# Notebook: a two-helix minibinder against a hemerythrin

The target is a hemerythrin from Permianibacter, possibly one domain of a longer protein. Hemerythrins are helical proteins best known for carrying a pair of iron atoms that can bind oxygen.

Target sequence: MTRLPPMRWTRLYSVGHPTMDAQHQKLFVLVNELIQMQDTDSISQQQAIRETLPKLALYAEKHFHAEEMLMAKAKAEHLDNHRQKHAALLNQVTELQYKVGKGEFPPFQEVLLFLRYWLAEHILVTDKRYAPAMAKLLIENELTNGTQASVEALELW

The binder is a 65-residue minibinder, mostly two helices joined by a loop.

Starting design: MSWFEKVREQFLERFKDNGGEEEERLIAIAALLSEDGEDEEKDKEEVAEVLAELDKLIEQFKSYR

This is the structural model for those sequences.
Amino acid sequence: MTRLPPMRWTRLYSVGHPTMDAQHQKLFVLVNELIQMQDTDSISQQQAIRETLPKLALYAEKHFHAEEMLMAKAKAEHLDNHRQKHAALLNQVTELQYKVGKGEFPPFQEVLLFLRYWLAEHILVTDKRYAPAMAKLLIENELTNGTQASVEALELW
Amino acid sequence: MSWFEKVREQFLERFKDNGGEEEERLIAIAALLSEDGEDEEKDKEEVAEVLAELDKLIEQFKSYR
């Protein structure tokens, strides 16, 4: 089997908003915690899924909500479609969580391939579409207030 | 059908059922890169990089046995 490289953050994945980019990078970190386990035994791999998958699902859910709120504030196009894509992505992870909770573990490489595609494709295809609206929002906030508007409501723990 | 086959089919059907979705991706990427016309050659390179990354990800799904 081919060893999967870690997900590397590059400028290619930037959506033009520092808070969203930081949250996307945290999702990369969580997926990479699993990728780094691909050369370990199956018991260690299953334990890594049990520990990391709930963190990934919870962080993704909160991130998607923050992203949707930001898109609404920026008046980004296609928000309803974006929400639907987020719901479908969360459902796929929830189905995996349900299987794992019953002790049903797919082959570890399948989980890794799924999570890599799941995250990278969404950012590169769907999220990139909102980047112009986010850039305009940041500029408008700076011109209106002379300082950054309240960004604290978008930060995640 | 295995869980992996199910999720792989769900992702691949997005390309089949919406022949315009790939075009929408290219349009979105181009729109992101076209706001500044001063570095058109760099914008073309970035679009090519995004498409290459997407092709690699899709091939990993399609070729897995």

Structures and outcomes here are computed, not measured: each change in binding reflects how a structure prediction model rated the interface of that variant.

In the starting model, both helices lie against the target. Near the beginning of helix 1, binder Trp3, Phe4, Val7 and Phe11 form a greasy, largely aromatic strip over target Leu96, Pro106, Leu113, Phe114 and Tyr117. Charged and polar residues flank it: Lys6 pairs with target Glu95, Gln10 hydrogen-bonds to target Gln92, and Arg14 pairs with target Glu121. On helix 2, Leu54, Leu57, Ile58 and Phe61 cover target Tyr117 and its neighbours, while Glu46 and Glu49 both form salt bridges with target Arg11. Tyr64, just past the helix, rests on target Gln109, Glu110 and Leu113. This design was the first current lead.

## Round 1: Glu53→Asp + Ile58→Val

With Glu53→Asp + Ile58→Val, computed binding went down, and the starting design remained the current lead. Glu53 had hydrogen-bonded to target Tyr13 and touched target Leu124; Ile58 had rested on target Tyr117. The model found no dependable placement for the variant, so its new contacts can't be read. Both substitutions shorten a side chain, which may have cost reach or contact area, but the pair can't be separated.

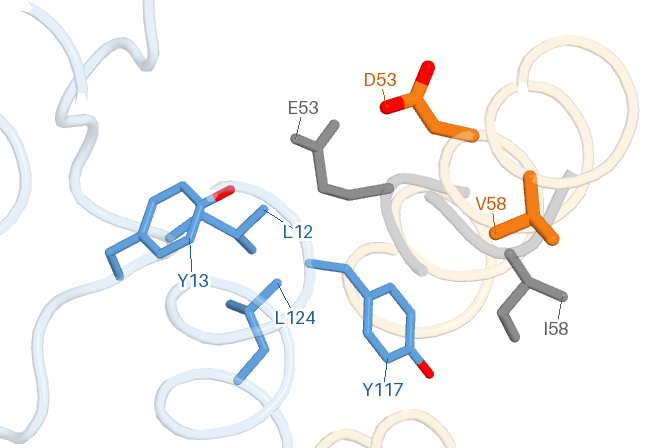
Close-up of Glu53→Asp and Ile58→Val laid onto the earlier pose, with the old side chains gray, the new ones orange and target Leu12, Tyr13, Tyr117 and Leu124 blue. Only one of the repeated predictions is pictured each time, with dashes for its possible hydrogen bonds; a bond that most other predictions lack is treated as absent in the text.

## Round 2: Leu32→Arg + Val50→Ile + Leu54→Met

The triple substitution Leu32→Arg + Val50→Ile + Leu54→Met is expected to be a weaker binder, so the lead did not change. Leu32 had touched target Ala131, Val50 target Leu12, and Leu54 target Glu121, Leu124 and Val125. No trustworthy arrangement emerged for the variant. Leu32→Arg swaps a greasy side chain for a charged one, while the other two stay hydrophobic; nothing here shows which mattered.

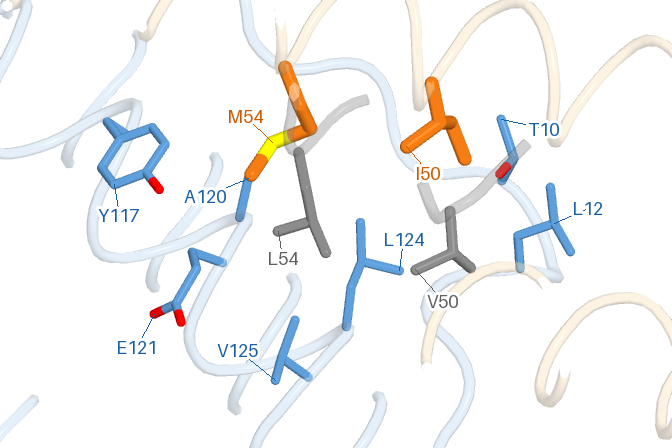
Close-up of Val50→Ile and Leu54→Met, with target Thr10, Leu12, Tyr117, Ala120, Glu121, Leu124 and Val125.

## Round 3: Arg8→Lys + Leu54→Met + Ile58→Val

Arg8→Lys + Leu54→Met + Ile58→Val took computed binding down, and the starting design was kept. Arg8 had no steady partner on the target, and its replacement preserved the positive charge. Leu54 and Ile58 both belonged to the hydrophobic face of helix 2, over target Leu124 and Tyr117 respectively. Small changes in shape there may have loosened the fit, though the model's uncertain placement leaves this open.

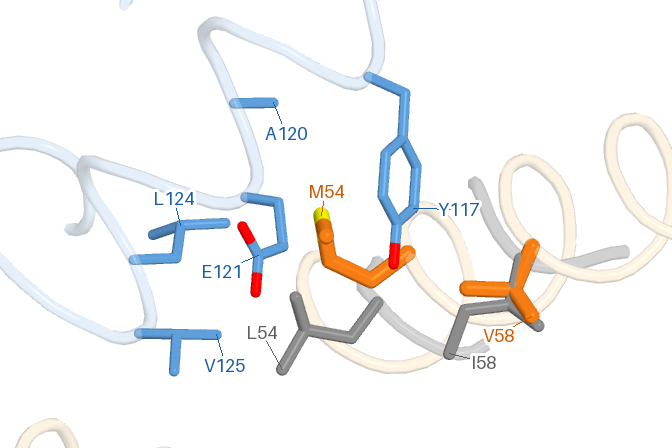
Close-up of Leu54→Met and Ile58→Val, with target Tyr117, Ala120, Glu121, Leu124 and Val125.

## Round 4: Phe4→Tyr + Glu49→Asp

The model expects Phe4→Tyr + Glu49→Asp to be a weaker binder than the current lead, which stayed in place. Phe4 had covered target Glu110 and Leu113, and Glu49 had paired with target Arg11 while touching target Leu12. Tyrosine adds a polar hydroxyl to the ring; aspartate keeps the charge on a shorter side chain. Either could plausibly hurt, but the variant's position was too uncertain to tell.

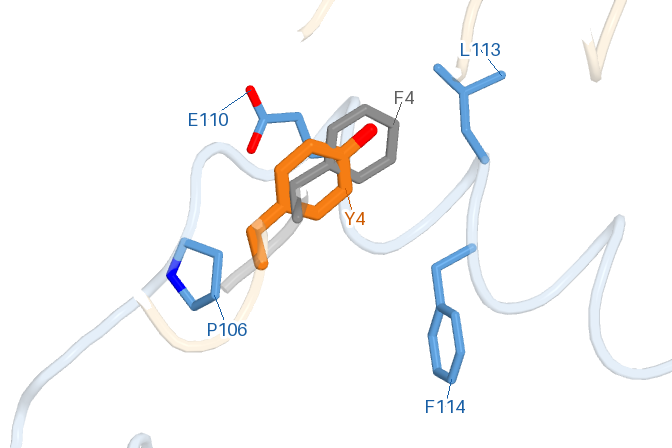
Close-up of Phe4→Tyr, with target Pro106, Glu110, Leu113 and Phe114.

## Round 5: Leu57→Glu

Leu57→Glu, made alone, lowered computed binding, and the starting design went forward unchanged. Leu57 had been resting on the ring of target Tyr117, in the middle of the hydrophobic face of helix 2. The likely reason is that glutamate puts a negative charge where a greasy side chain had been. The model did not settle on a reliable pose, so the fate of that contact is unknown.

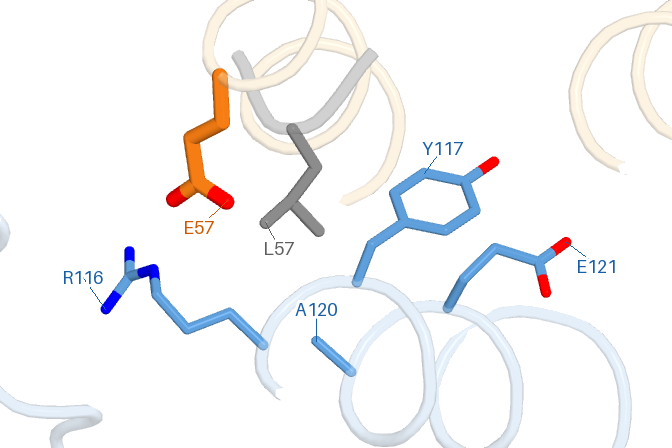
Close-up of Leu57→Glu laid onto the earlier pose, with target Arg116, Tyr117, Ala120 and Glu121.

## Round 6: Gln10→Asn + Val50→Leu

For Gln10→Asn + Val50→Leu, computed binding dropped, and the lead held. Gln10 had hydrogen-bonded to target Gln92. Asparagine carries the same amide group on a shorter side chain, so it may not reach as well. Val50 had touched target Leu12, and leucine is bulkier. With both changed at once and no firm placement, the loss can't be assigned to either.

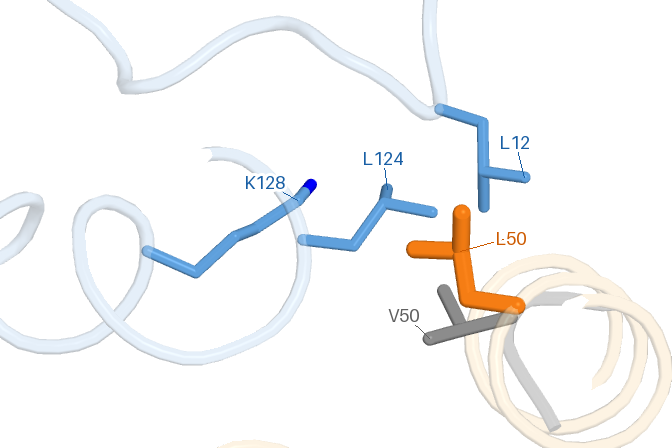
Close-up of Val50→Leu laid onto the earlier pose, with target Leu12, Leu124 and Lys128.

## Round 7: Glu21→Asn + Glu46→Arg + Glu49→Lys

Glu21→Asn + Glu46→Arg + Glu49→Lys is predicted to bind less well, and the starting design stayed the current lead. Glu46 and Glu49 had both formed salt bridges with target Arg11; Glu21 had no steady partner. Two positive side chains in place of those acids would be expected to repel target Arg11 instead of pairing with it. That is an inference, since no clear pose was available for the variant.

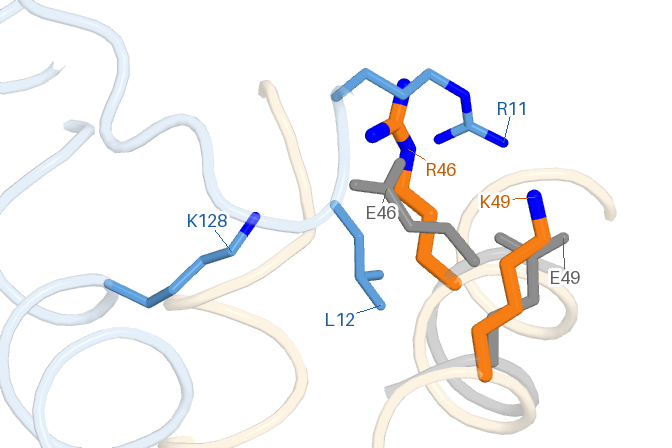
Close-up of Glu46→Arg and Glu49→Lys laid onto the earlier pose, with target Arg11, Leu12 and Lys128.

## Round 8: Arg25→Asn

Arg25→Asn left computed binding about level, and it was not carried forward. Arg25 had lain against target Val125; the shorter Asn25 made only slight contact with target Arg129. Elsewhere, binder Ile29 gained a contact with target Arg129, while Phe61 lost its contact with target Phe114. These small exchanges may have roughly cancelled.

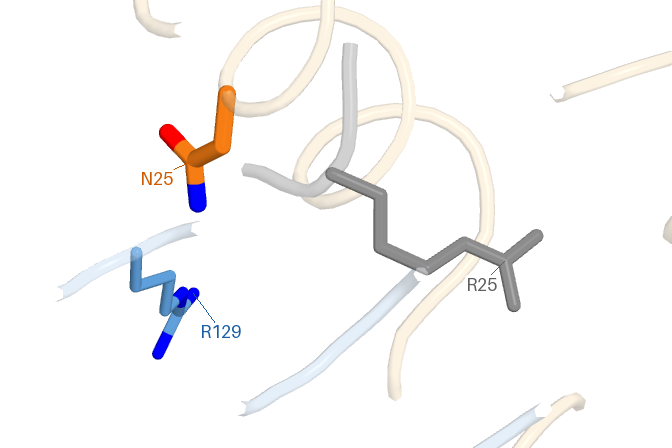
Close-up of Arg25→Asn, the old binder laid onto the new pose, with target Arg129.

## Round 9: Glu22→Leu + Ile29→Thr + Leu32→Arg

Glu22→Leu + Ile29→Thr + Leu32→Arg sent computed binding up by a large margin, and the triple variant became the current lead. Glu22 had no steady partner; Leu22 reached target Tyr117, Leu124 and Val125. Thr29 touched target Leu12, whereas Arg32 found no lasting contact. The binder also shifted: Asp43 gained a salt bridge with target Arg11 as Glu46 lost its own, and Val50 and Leu54 gave up contacts with target Leu12 and Leu124. A greasy residue at 22 suits its new hydrophobic neighbours, but the gain belongs to the group.

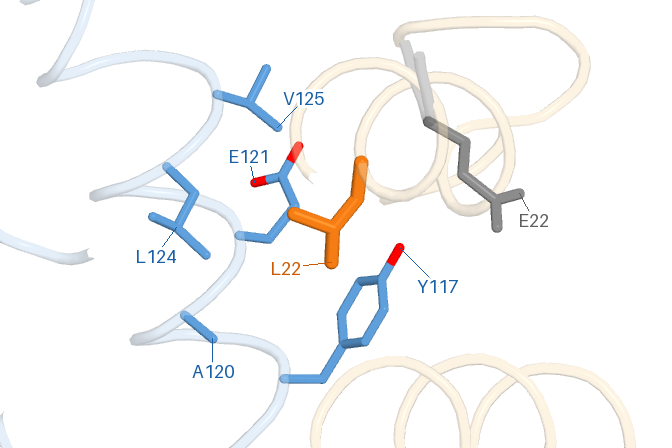
Close-up of Glu22→Leu, the old binder laid onto the new pose, with target Tyr117, Ala120, Glu121, Leu124 and Val125.

## Round 10: Leu57→Glu

Leu57→Glu, now made on the new lead, is expected to be a much weaker binder, and the lead was retained. In the shifted pose, Leu57 touched target Arg116 as well as Tyr117. The nearby arginine might seem to invite an acid, yet the prediction fell sharply. As before, losing a hydrophobic side chain is the simplest explanation, though the variant had no dependable pose to check it against.

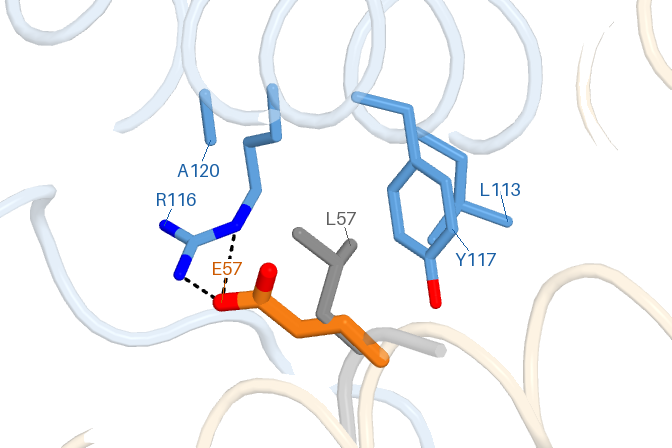
Close-up of Leu57→Glu, with target Leu113, Arg116, Tyr117 and Ala120.

## Round 11: Arg25→Met

With Arg25→Met, computed binding was essentially unchanged, so the lead from Round 9 continued. Arg25 had lain against target Leu124, and its side chain hydrogen-bonded to that residue's backbone, but it also sat near the like-charged target Arg129. Met25 kept the contact with Leu124 while losing both the hydrogen bond and the nearby like charge, a plausible trade. The salt bridge between Asp43 and target Arg11 also disappeared.

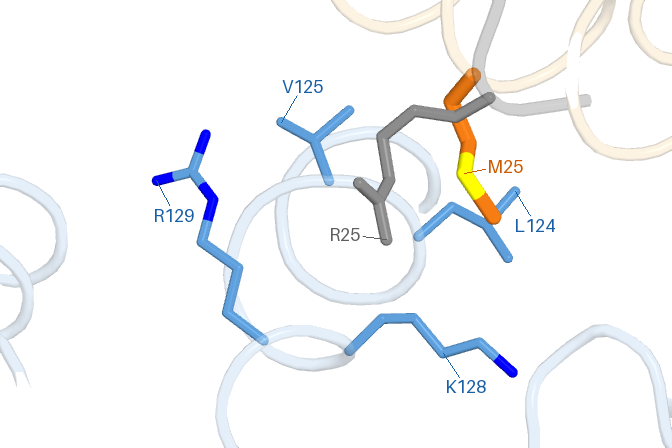
Close-up of Arg25→Met, with target Leu124, Val125, Lys128 and Arg129.

## Round 12: Phe11→Met + Glu21→Pro + Leu33→Arg

Phe11→Met + Glu21→Pro + Leu33→Arg made little difference to computed binding, and the lead was not replaced. Met11 kept contacts with target Leu89, Gln92, Tyr117 and Trp118 but lost those with Phe114 and Glu121. Pro21 gave up a salt bridge with target Arg129. Arg33 hydrogen-bonded to target Ser14 but sat near the like-charged Arg11 and Lys128. Phe15 gained a contact with target Val125, which may have offset some losses; the separate effects are hidden.

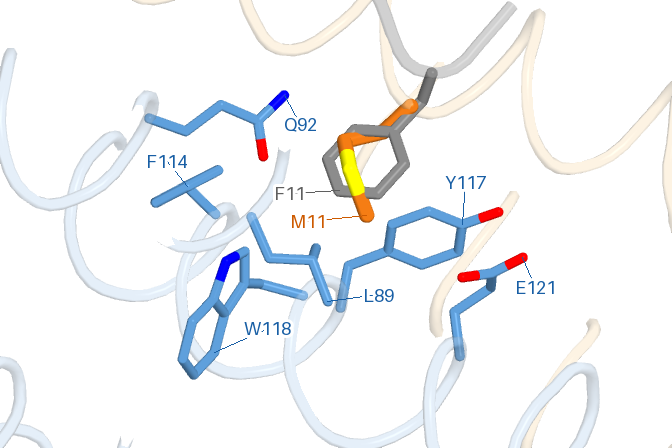
Close-up of Phe11→Met, with target Leu89, Gln92, Phe114, Tyr117, Trp118 and Glu121.

## Round 13: Trp3→Val + Glu53→Ile

Trp3→Val + Glu53→Ile brought a steep fall in computed binding, leaving the lead as it was. Trp3 had spread over target Leu96, Lys99, Pro106, Glu110, Val111 and Phe114, while Glu53 paired with target Arg8 and touched target Pro5. Valine is far smaller than tryptophan, and isoleucine can't form a salt bridge. Both losses may count, but the variant lacked a reliable pose and the two were not tested apart.

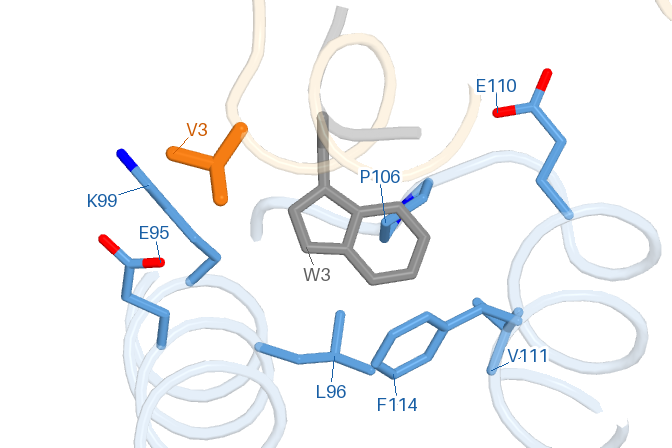
Close-up of Trp3→Val, with target Glu95, Leu96, Lys99, Pro106, Glu110, Val111 and Phe114.

## Round 14: Lys6→Arg + Phe11→Ser

Lys6→Arg + Phe11→Ser pushed computed binding up, and the pair was carried forward as the new lead. Arg6 preserved the salt bridge with target Glu95. Ser11 kept only Tyr117 of the six target residues Phe11 had touched. Meanwhile, Phe15 and Asn18 both gained contact with target Val125, and Arg25 with target Arg129. Perhaps the smaller side chain let its neighbours settle closer, but the contacts alone don't explain the gain, and neither substitution can claim it.

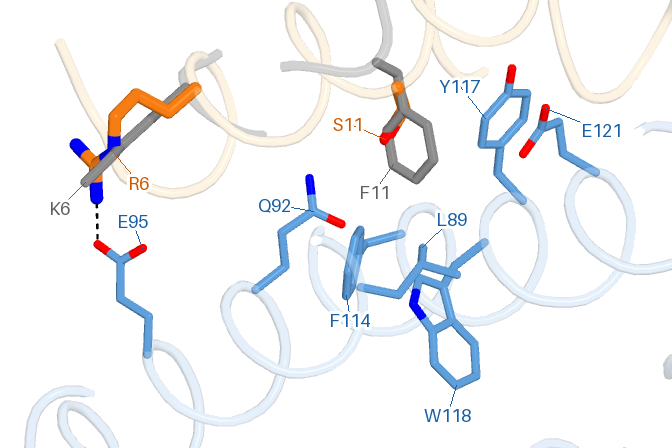
Close-up of Lys6→Arg and Phe11→Ser, with target Leu89, Gln92, Glu95, Phe114, Tyr117, Trp118 and Glu121.

## Round 15: Val7→Arg + Tyr64→Leu

Val7→Arg + Tyr64→Leu is predicted to be a far weaker binder, so the Round 14 design remained the lead. Val7 had touched target Gln92 and Phe114, and Tyr64 had covered target Gln109, Glu110 and Leu113. Arginine brings bulk and charge to a small hydrophobic position, while leucine removes an aromatic ring. Either might contribute, but the model gave no clear view of the replacement contacts.

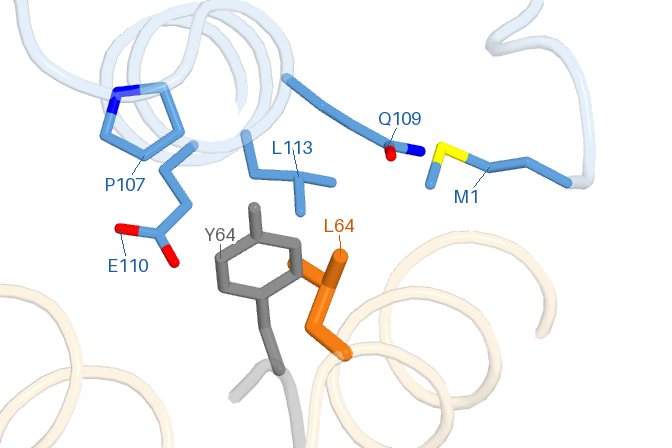
Close-up of Tyr64→Leu, with target Met1, Pro107, Gln109, Glu110 and Leu113.

## Round 16: Phe4→Leu

Phe4→Leu alone caused a large drop in computed binding, and the lead stood. Phe4 had rested on target Glu110 and Leu113. Leucine is still hydrophobic, so greasiness by itself seems not to be enough; the size and flat aromatic face of phenylalanine probably matter. The new contacts could not be read with any assurance.

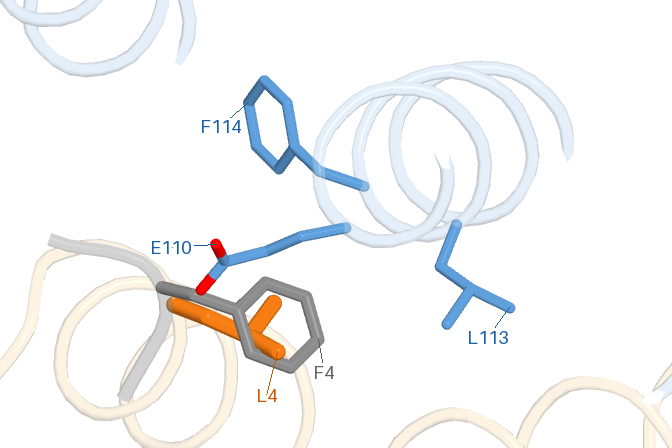
Close-up of Phe4→Leu, with target Glu110, Leu113 and Phe114.

## Round 17: Gln10→Tyr + Glu53→Leu + Phe61→Leu

Gln10→Tyr + Glu53→Leu + Phe61→Leu left computed binding far lower, and the lead was unchanged. Tyr10 touched target Ala88 but lost the hydrogen bond to Gln92. Leu53 lost the salt bridge with target Arg8 and made only marginal contacts. Leu61 still touched target Leu113 and Tyr117, without the aromatic ring. Trp3, Phe4 and Phe15 each lost a contact too. The lost polar pairings may explain part of the fall, but the three substitutions remain entangled.

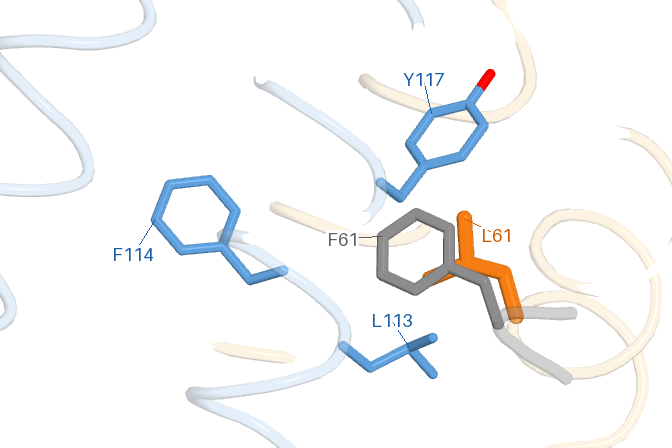
Close-up of Phe61→Leu, with target Leu113, Phe114 and Tyr117.

## Round 18: Arg32→Trp

Arg32→Trp raised computed binding and became the new lead. Arg32 had no steady partner, whereas Trp32 lay against target Gly16 and Ala135. A broad aromatic side chain probably gains contact area over these small residues. Arg14 also touched target Glu121, Leu57 reached target Ala120, and Gln60 hydrogen-bonded to target Arg116.

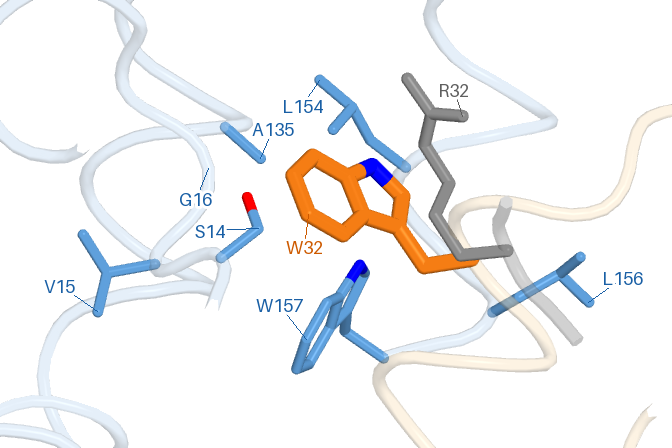
Close-up of Arg32→Trp, with target Ser14, Val15, Gly16, Ala135, Leu154, Leu156 and Trp157.

## The final design

The Round 18 design was the overall best, with computed binding far above that of the start. It carries Lys6→Arg, Phe11→Ser, Glu22→Leu, Ile29→Thr and, at position 32, Trp in place of the original Leu.

Final design: MSWFERVREQSLERFKDNGGELEERLIATAAWLSEDGEDEEKDKEEVAEVLAELDKLIEQFKSYR

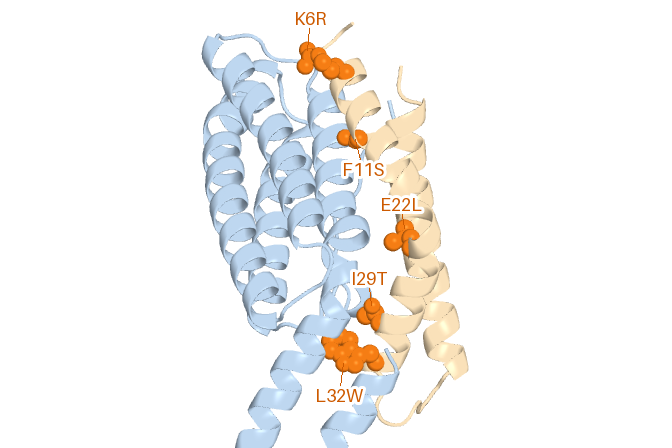
The whole final complex, with the target pale blue, the binder pale orange and the side chains that differ from the start shown as orange spheres.

## What this target wants from a binder

The predictions favor a broad hydrophobic face bordered by well-placed charges. Phe4 has the clearest aromatic role: leucine alone was much worse there. Trp3, Phe61 and Tyr64 also look worth keeping as large aromatics, though their replacements were tested only alongside other substitutions. Position 57 should stay hydrophobic, since glutamate alone lowered the prediction in two different leads.

Farther along helix 1, the predictions favor tryptophan over arginine at 32, beside target Gly16 and Ala135. Leucine at 22 suits the patch around target Leu124, but it arrived with two other changes. Position 11 does not seem to need a large aromatic, as serine appeared in an improved pair. Position 25 is tolerant: asparagine and methionine each left the prediction about level.

For charge, a positive residue at 6 fits target Glu95, and acids at 43 and 46 fit target Arg11. Gln10 and Glu53 are best left alone, with some doubt, because every replacement tried at either came in a losing group. The same caution covers Val50, Leu54 and Ile58, where even modest hydrophobic swaps accompanied losses.

The things to avoid are a charge at 57, a smaller side chain at 4 and, more tentatively, positive residues at 46 and 49 facing target Arg11.